A binder at this site on a bacterial ASCH domain-containing protein has to meet two kinds of chemistry at once: a loop crowded with carboxylates, and a group of aromatic and aliphatic side chains interspersed with basic ones. Covering either surface displaces water, and polar groups that lose their water need new partners.

The target sequence: MGAMTAEPNQHQSPDAGGQPLQRILMWEGYETLIRDGSKRQTVRYQDPFVPGPAEIVLEKDSGEDVVISAEVTGVRTVRRDELSEQDAVRDGFESLAQLQAALDRHYPDMPGGSAVDIVAFELVRP

The starting design, a 64-residue minibinder with two helices and a C-terminal tail: NKTPEEKAYHLAIAAPLTAVAKQFEYLAKNSKDPEEAAFYKKQHIAQKIIVNAYQKKYGLDRKI

This is the structural model for those sequences.
Amino acid sequence: MGAMTAEPNQHQSPDAGGQPLQRILMWEGYETLIRDGSKRQTVRYQDPFVPGPAEIVLEKDSGEDVVISAEVTGVRTVRRDELSEQDAVRDGFESLAQLQAALDRHYPDMPGGSAVDIVAFELVRP
Amino acid sequence: NKTPEEKAYHLAIAAPLTAVAKQFEYLAKNSKDPEEAAFYKKQHIAQKIIVNAYQKKYGLDRKI
Repeated sequence: MGAMTAEPNQHQSPDAGGQPLQRILMWEGYETLIRDGSKRQTVRYQDPFVPGPAEIVLEKDSGEDVVISAEVTGVRTVRRDELSEQDAVRDGFESLAQLQAALDRHYPDMPGGSAVDIVAFELVRP
Repeated sequence: NKTPEEKAYHLAIAAPLTAVAKQFEYLAKNSKDPEEAAFYKKQHIAQKIIVNAYQKKYGLDRKI
């Protein structure tokens, strides 16, 4: 077992020949929304992504994570307080109020003026 | 709910646990022997259970 060396760094970096697969971690509760197209973007804070190939990873209690092939189609940086109703709907929420409430719960001290990334994605069919 | 600083702290603790899970996943995917691949897959799952439970306990698993 001498091959258990330190992993490459946790951040994905482009190599000289192309883009490594980035992993978009998602709450497992979003699986249906992601698969049916209701959720086609995610809002991230201090968690950068770039356009290109990606894997959506749903982390399960069983440890058998679900991996869905995806493509990041665009990344927009906006102020949190400039998020729109349309942003919330594309994220799979019913309203902007729901999205902002979820951000408060996940990031309790993030001000409205904070920069967030809207990461748009599409699933890649086999 | 955790502050960004508390989440950063817990992410730093989870990082080596995640790295071990990634190494087992790599070994499972690159093993030519199906029995070795199955062994490393089992190790990967065991480690993912630990990592996923840690992230859930500290609110690191629920993305927007």

Every structure and every shift in binding described here is a computer prediction, not a laboratory observation. Each mutant is made from, and compared with, the best design so far, called the template. Changes always refer to binder residues.

The first mutant is I64M. At the tip of the tail, I64 rests against target F93, A102, L103 and H106, and its backbone hydrogen-bonds to target K39. The change is predicted to be strongly deleterious, and no reliable bound structure emerges. Methionine is also hydrophobic, so its longer, unbranched shape may be the difficulty.

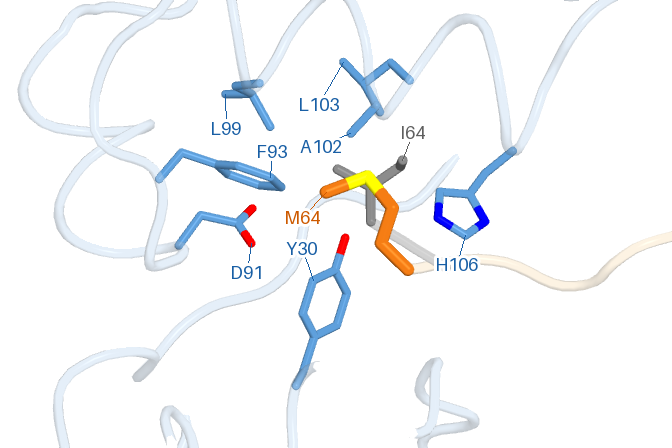
I64M near target F93, A102, L103 and H106, with the old side chain in gray, the new one in orange and target residues in blue. These views use one predicted model apiece and draw its polar contacts as dashes; a bond that most other predictions lack is treated as absent in the text.

A19M/I64A changes the same tail residue along with A19, which has no lasting target contact in helix 1. This mutant is predicted to bind much more weakly, and its placement is uncertain. Alanine may leave too little side chain to pack, though a cost from A19M cannot be excluded.

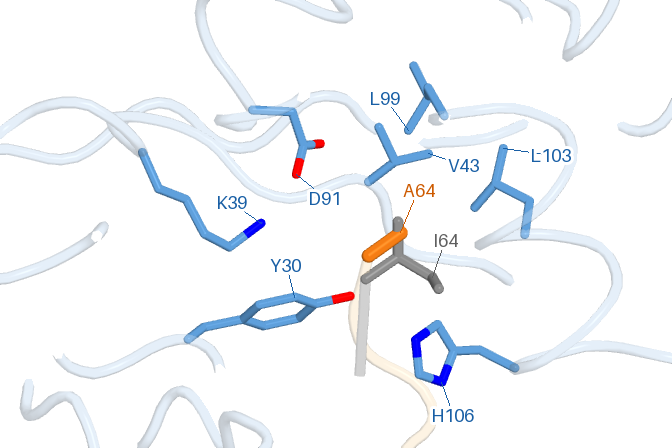
I64A among target Y30, K39, L103 and H106.

D61V replaces a tail aspartate that only grazes target M26 and W27. It is expected to hurt greatly. No dependable complex results, and such faint contacts do not explain the loss. Perhaps aspartate supports a tail conformation that branched valine disfavors.

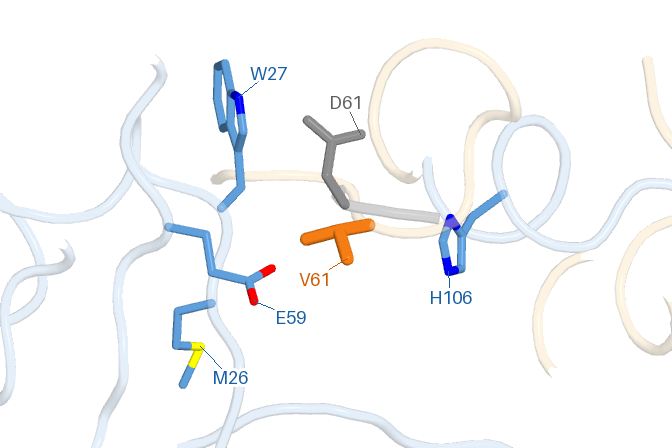
D61V overlaid on the template pose, beside target M26, W27, E59 and H106.

In A19Y/K63Q, the noncontacting A19 changes with K63, which lies against target L25, M26 and R44 and hydrogen-bonds through its backbone to target Y30. The pair is predicted to weaken binding. The new contacts are unresolved; glutamine may miss lysine's reach or charge, but the tyrosine could also be responsible.

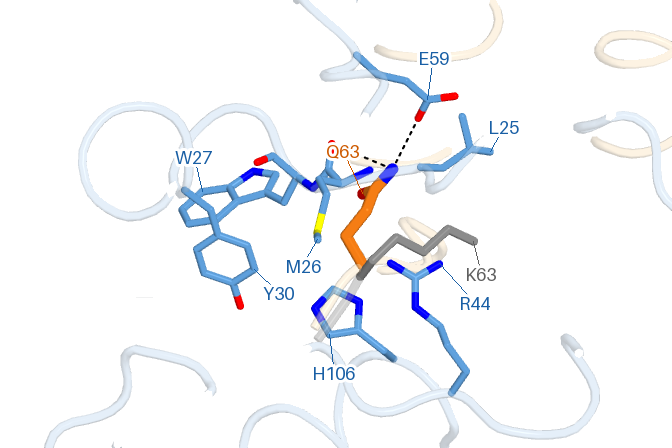
K63Q with target L25, M26, Y30 and R44.

F39K/N52E alters helix 2. F39 has no steady partner on the target, while N52 touches target E59 and hydrogen-bonds to target D65 and the backbone of target K60. Binding is predicted to be far weaker, with no trustworthy pose. A carboxylate would plausibly be repelled by this acidic loop, and losing F39 might separately disturb the binder's fold.

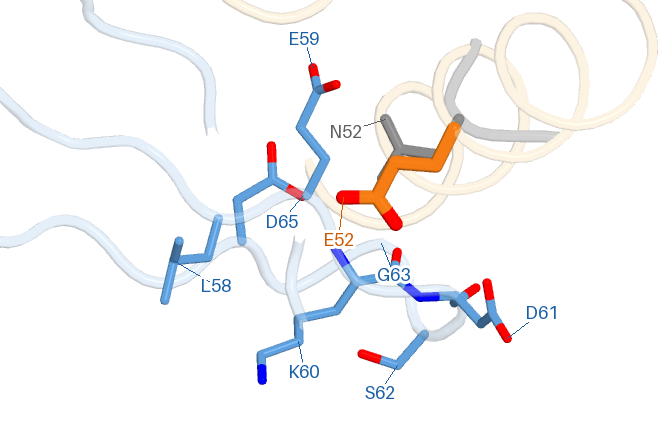
N52E overlaid on the template pose, facing target E59, K60 and D65.

K2M changes a residue near the N-terminus that just brushes target P108. It is predicted to be beneficial, and this mutant replaces the starting design as the template. M2 touches that proline just as lightly. Elsewhere, binder K56 gains a salt bridge to target E28, and binder K63 loses its packing with target M26. The local contacts offer no clear reason for the gain.

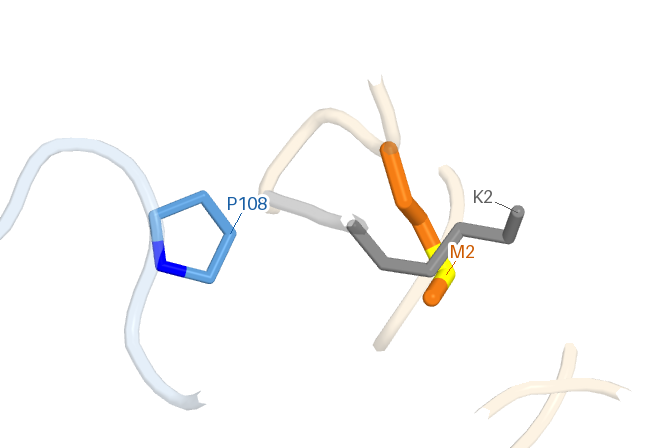
K2M beside target P108.

E25P replaces a helix 1 glutamate that forms a salt bridge with target R23. The change is predicted to weaken binding severely, and the binder cannot be placed with confidence. Proline removes the charge and lacks the backbone NH that a helix uses, so both the ion pair and the helix probably suffer.

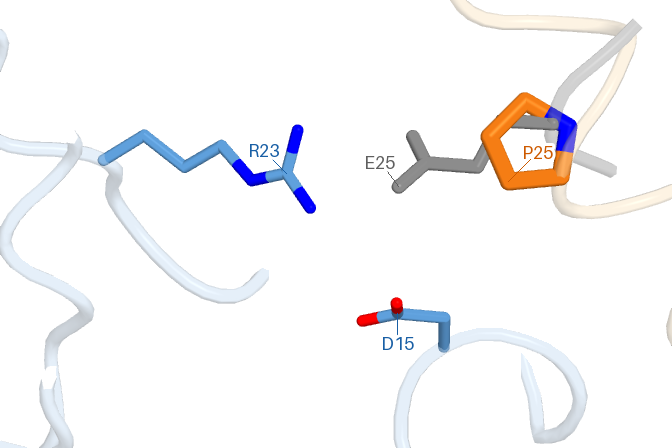
E25P overlaid on the template pose, near target D15 and R23.

N52W returns to the asparagine that hydrogen-bonds to target K60 and D65. This change is predicted to be highly deleterious and yields no credible complex. Together with the mutant containing N52E, it suggests that the loop favors a small, neutral hydrogen-bond donor here: tryptophan is bulky, and charged glutamate cannot donate.

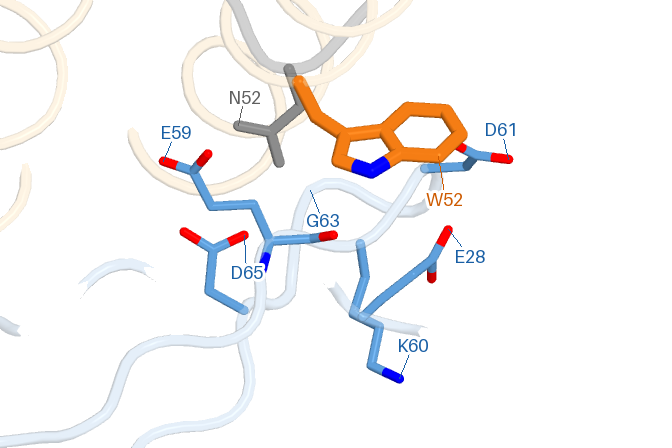
N52W overlaid on the template pose, beside target E59, K60, D61 and D65.

E25D/K48R/K56R keeps each charge while changing its carrier. Binder E25 pairs with target R23, binder K48 with target E59 and D65, and binder K56 with target E28 and D61. The combination is expected to hurt badly, and its binding geometry is unsettled. Salt bridges depend on length and shape as well as sign, which may explain the result, although no single change can be blamed.

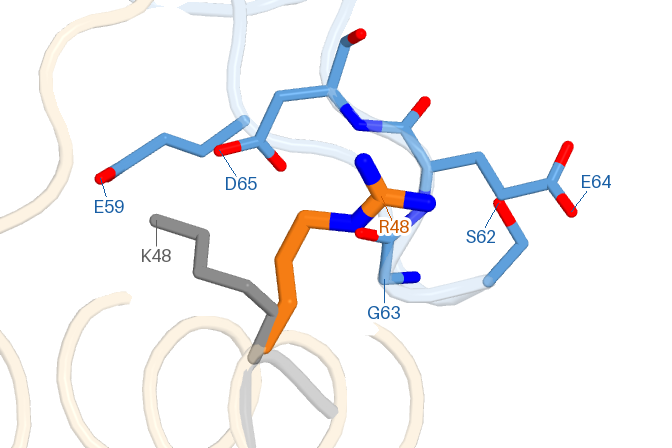
K48R overlaid on the template pose, near target E59, G63 and D65.

M2T/Q55K changes residues at the fringe of the interface: M2 skims target P108, and Q55, in helix 2, scarcely reaches target E59. The mutant is predicted to bind more tightly, and both changes enter the template. T2 makes no persistent contact, whereas K55 forms a salt bridge with target E59. Added positive charge beside the acidic loop is the likelier cause, though Q55K is not tested alone.

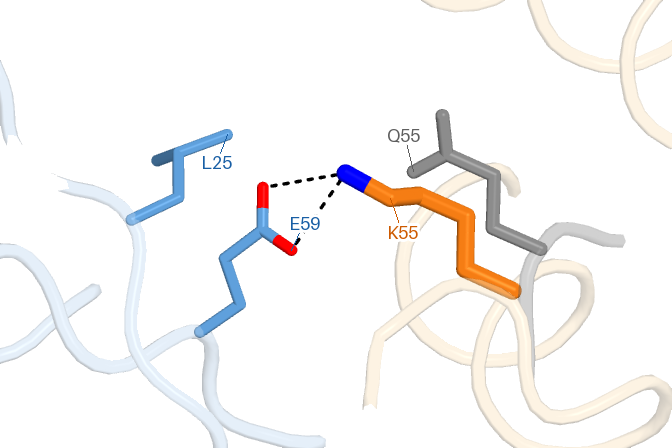
Q55K with target L25 and E59.

E36R/K56I changes E36, which has no regular target contact, and K56, the partner of target E28 and D61. Much weaker binding is predicted, without a well-defined pose. Isoleucine cannot pair with those carboxylates, a likely cost to which the charge reversal at binder position 36 may add.

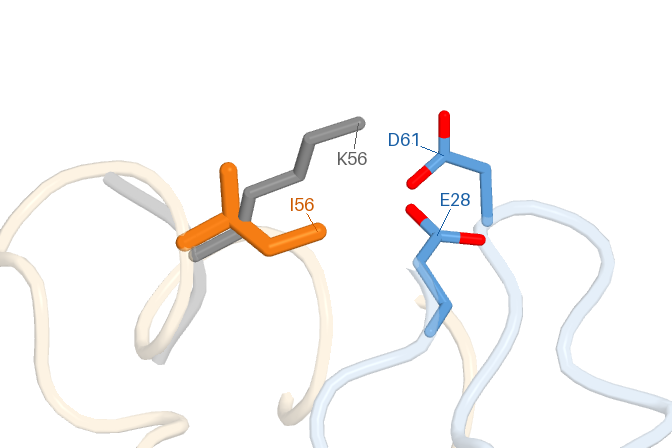
K56I overlaid on the template pose, near target E28 and D61.

K55F puts an aromatic ring in place of the lysine paired with target E59. It is predicted to be strongly deleterious. The bound arrangement is uncertain, but both glutamine and lysine are accommodated here, suggesting that a large nonpolar group is a poor neighbor for the carboxylate.

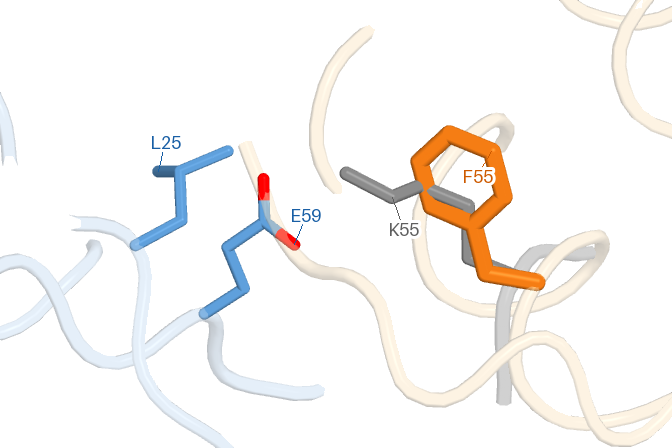
K55F overlaid on the template pose, beside target L25 and E59.

K55F/I64K combines that change with a lysine in place of the isoleucine lying against target F93 and L103. The pair is predicted to weaken binding greatly, leaving no reliable structure. Burying a charge among hydrophobic residues could be costly, but K55F alone is enough for a large loss, so little can be concluded about I64K.

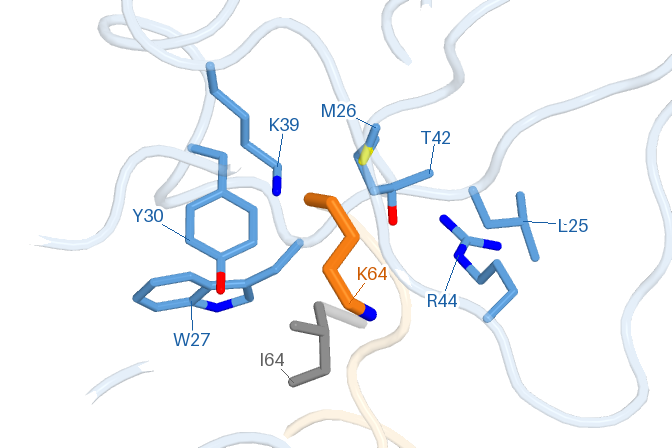
I64K overlaid on the template pose, with target Y30, K39, T42 and R44.

K7I/I45T/K63L spans both helices and the tail. K7 hydrogen-bonds to target H106 and to the target backbone at R105 and H106. I45 lies against target G63 and E64, while K63 touches target R44 and makes a backbone hydrogen bond to target Y30. These changes are expected to hurt. I7 now rests on target P108, T45 stays against target G63 and hydrogen-bonds to target E64, and L63 contacts target L25, R44 and H106. Binder P4 loses touch with target D109, and binder R62 loses its backbone hydrogen bond to target H106. The new packing may fail to repay the hydrogen bonds lost around that histidine, though the individual effects cannot be separated.

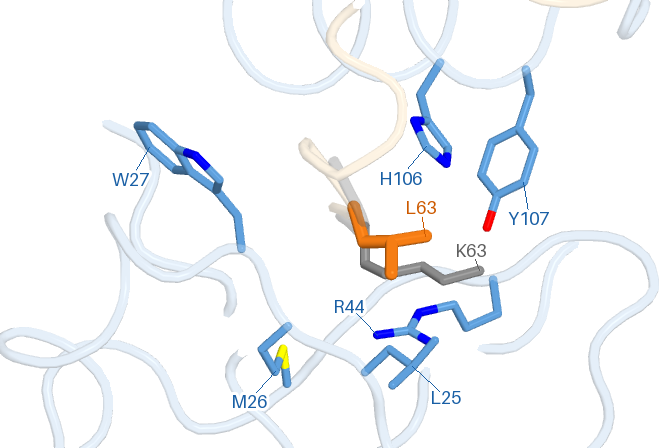
K63L among target L25, W27, R44 and H106.

In T2M/K22D/I64N, neither T2 nor K22 of helix 1 has a stable target contact, while I64 still meets target K39, F93, A102, L103 and H106. The combination is predicted to strengthen binding and becomes the template. M2 has no steady contact, and D22 only brushes target P14. N64 retains packing with target F93, and its backbone now hydrogen-bonds to target T42. Binder K63 exchanges its hydrogen bond to target Y30 and packing with target R44 for a backbone-to-backbone hydrogen bond with target W27, while binder R62 approaches the like charge of target R105. Asparagine may let the tail settle differently, in a way that methionine, alanine and lysine do not, but the gain belongs to the three changes together.

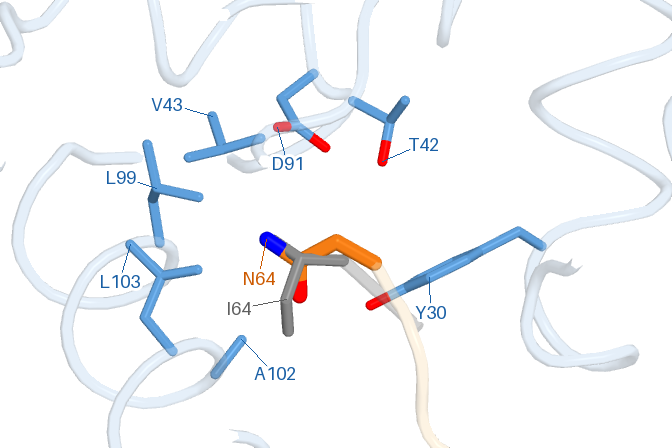
I64N near target Y30, T42, V43 and L103.

Y26I/K56E changes Y26, a helix 1 residue in glancing contact with target P14, and K56, still paired with target E28 and D61. The mutant is predicted to bind far more weakly, and no convincing complex appears. Repulsion from those carboxylates is a reasonable inference, although Y26I may contribute.

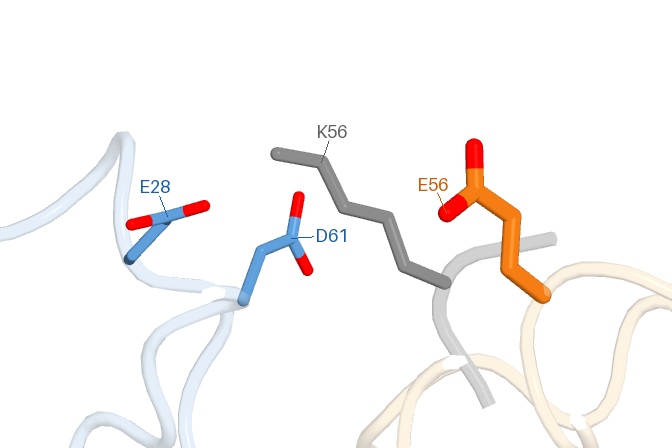
K56E beside target E28 and D61.

The best design in the series carries K2M/K22D/Q55K/I64N relative to the start. It is predicted to bind much more tightly than the starting design, with a confidently modelled interface.

Its sequence: NMTPEEKAYHLAIAAPLTAVADQFEYLAKNSKDPEEAAFYKKQHIAQKIIVNAYKKKYGLDRKN

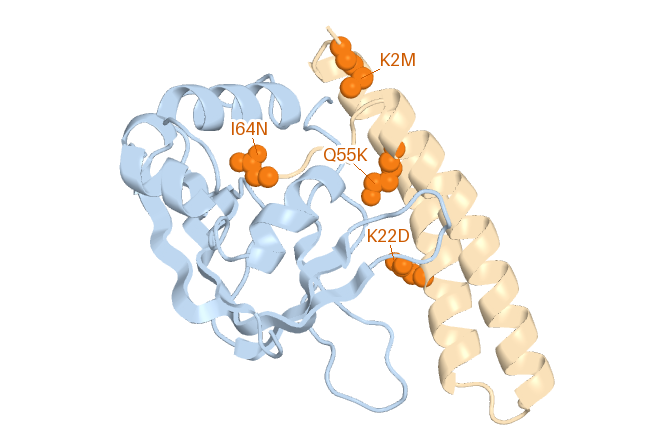
The whole final complex, with the target in pale blue, the binder in pale orange and side chains that differ from the start as orange spheres.

The predictions favor a helix 2 that meets the target's acids with lysines: K48 for target E59 and D65, K55 for target E59, and K56 for target E28 and D61. Among them, the small neutral amide of N52 supplies hydrogen bonds, while I45 and I49 cover the adjoining loop. On helix 1, they favor keeping K7 to hydrogen-bond with target H106 and E25 to pair with target R23. In the binder's tail, they favor D61, K63 and a compact residue at position 64 against target F93, either isoleucine or, alongside its companion changes, asparagine.

They disfavor proline at binder position 25, bulky rings at 52 and 55, valine at 61 and methionine at 64. With less certainty, because the changes come in groups, they also argue against acidic residues at 52 and 56, a nonpolar residue at 56, and assuming that side chains of the same charge are interchangeable.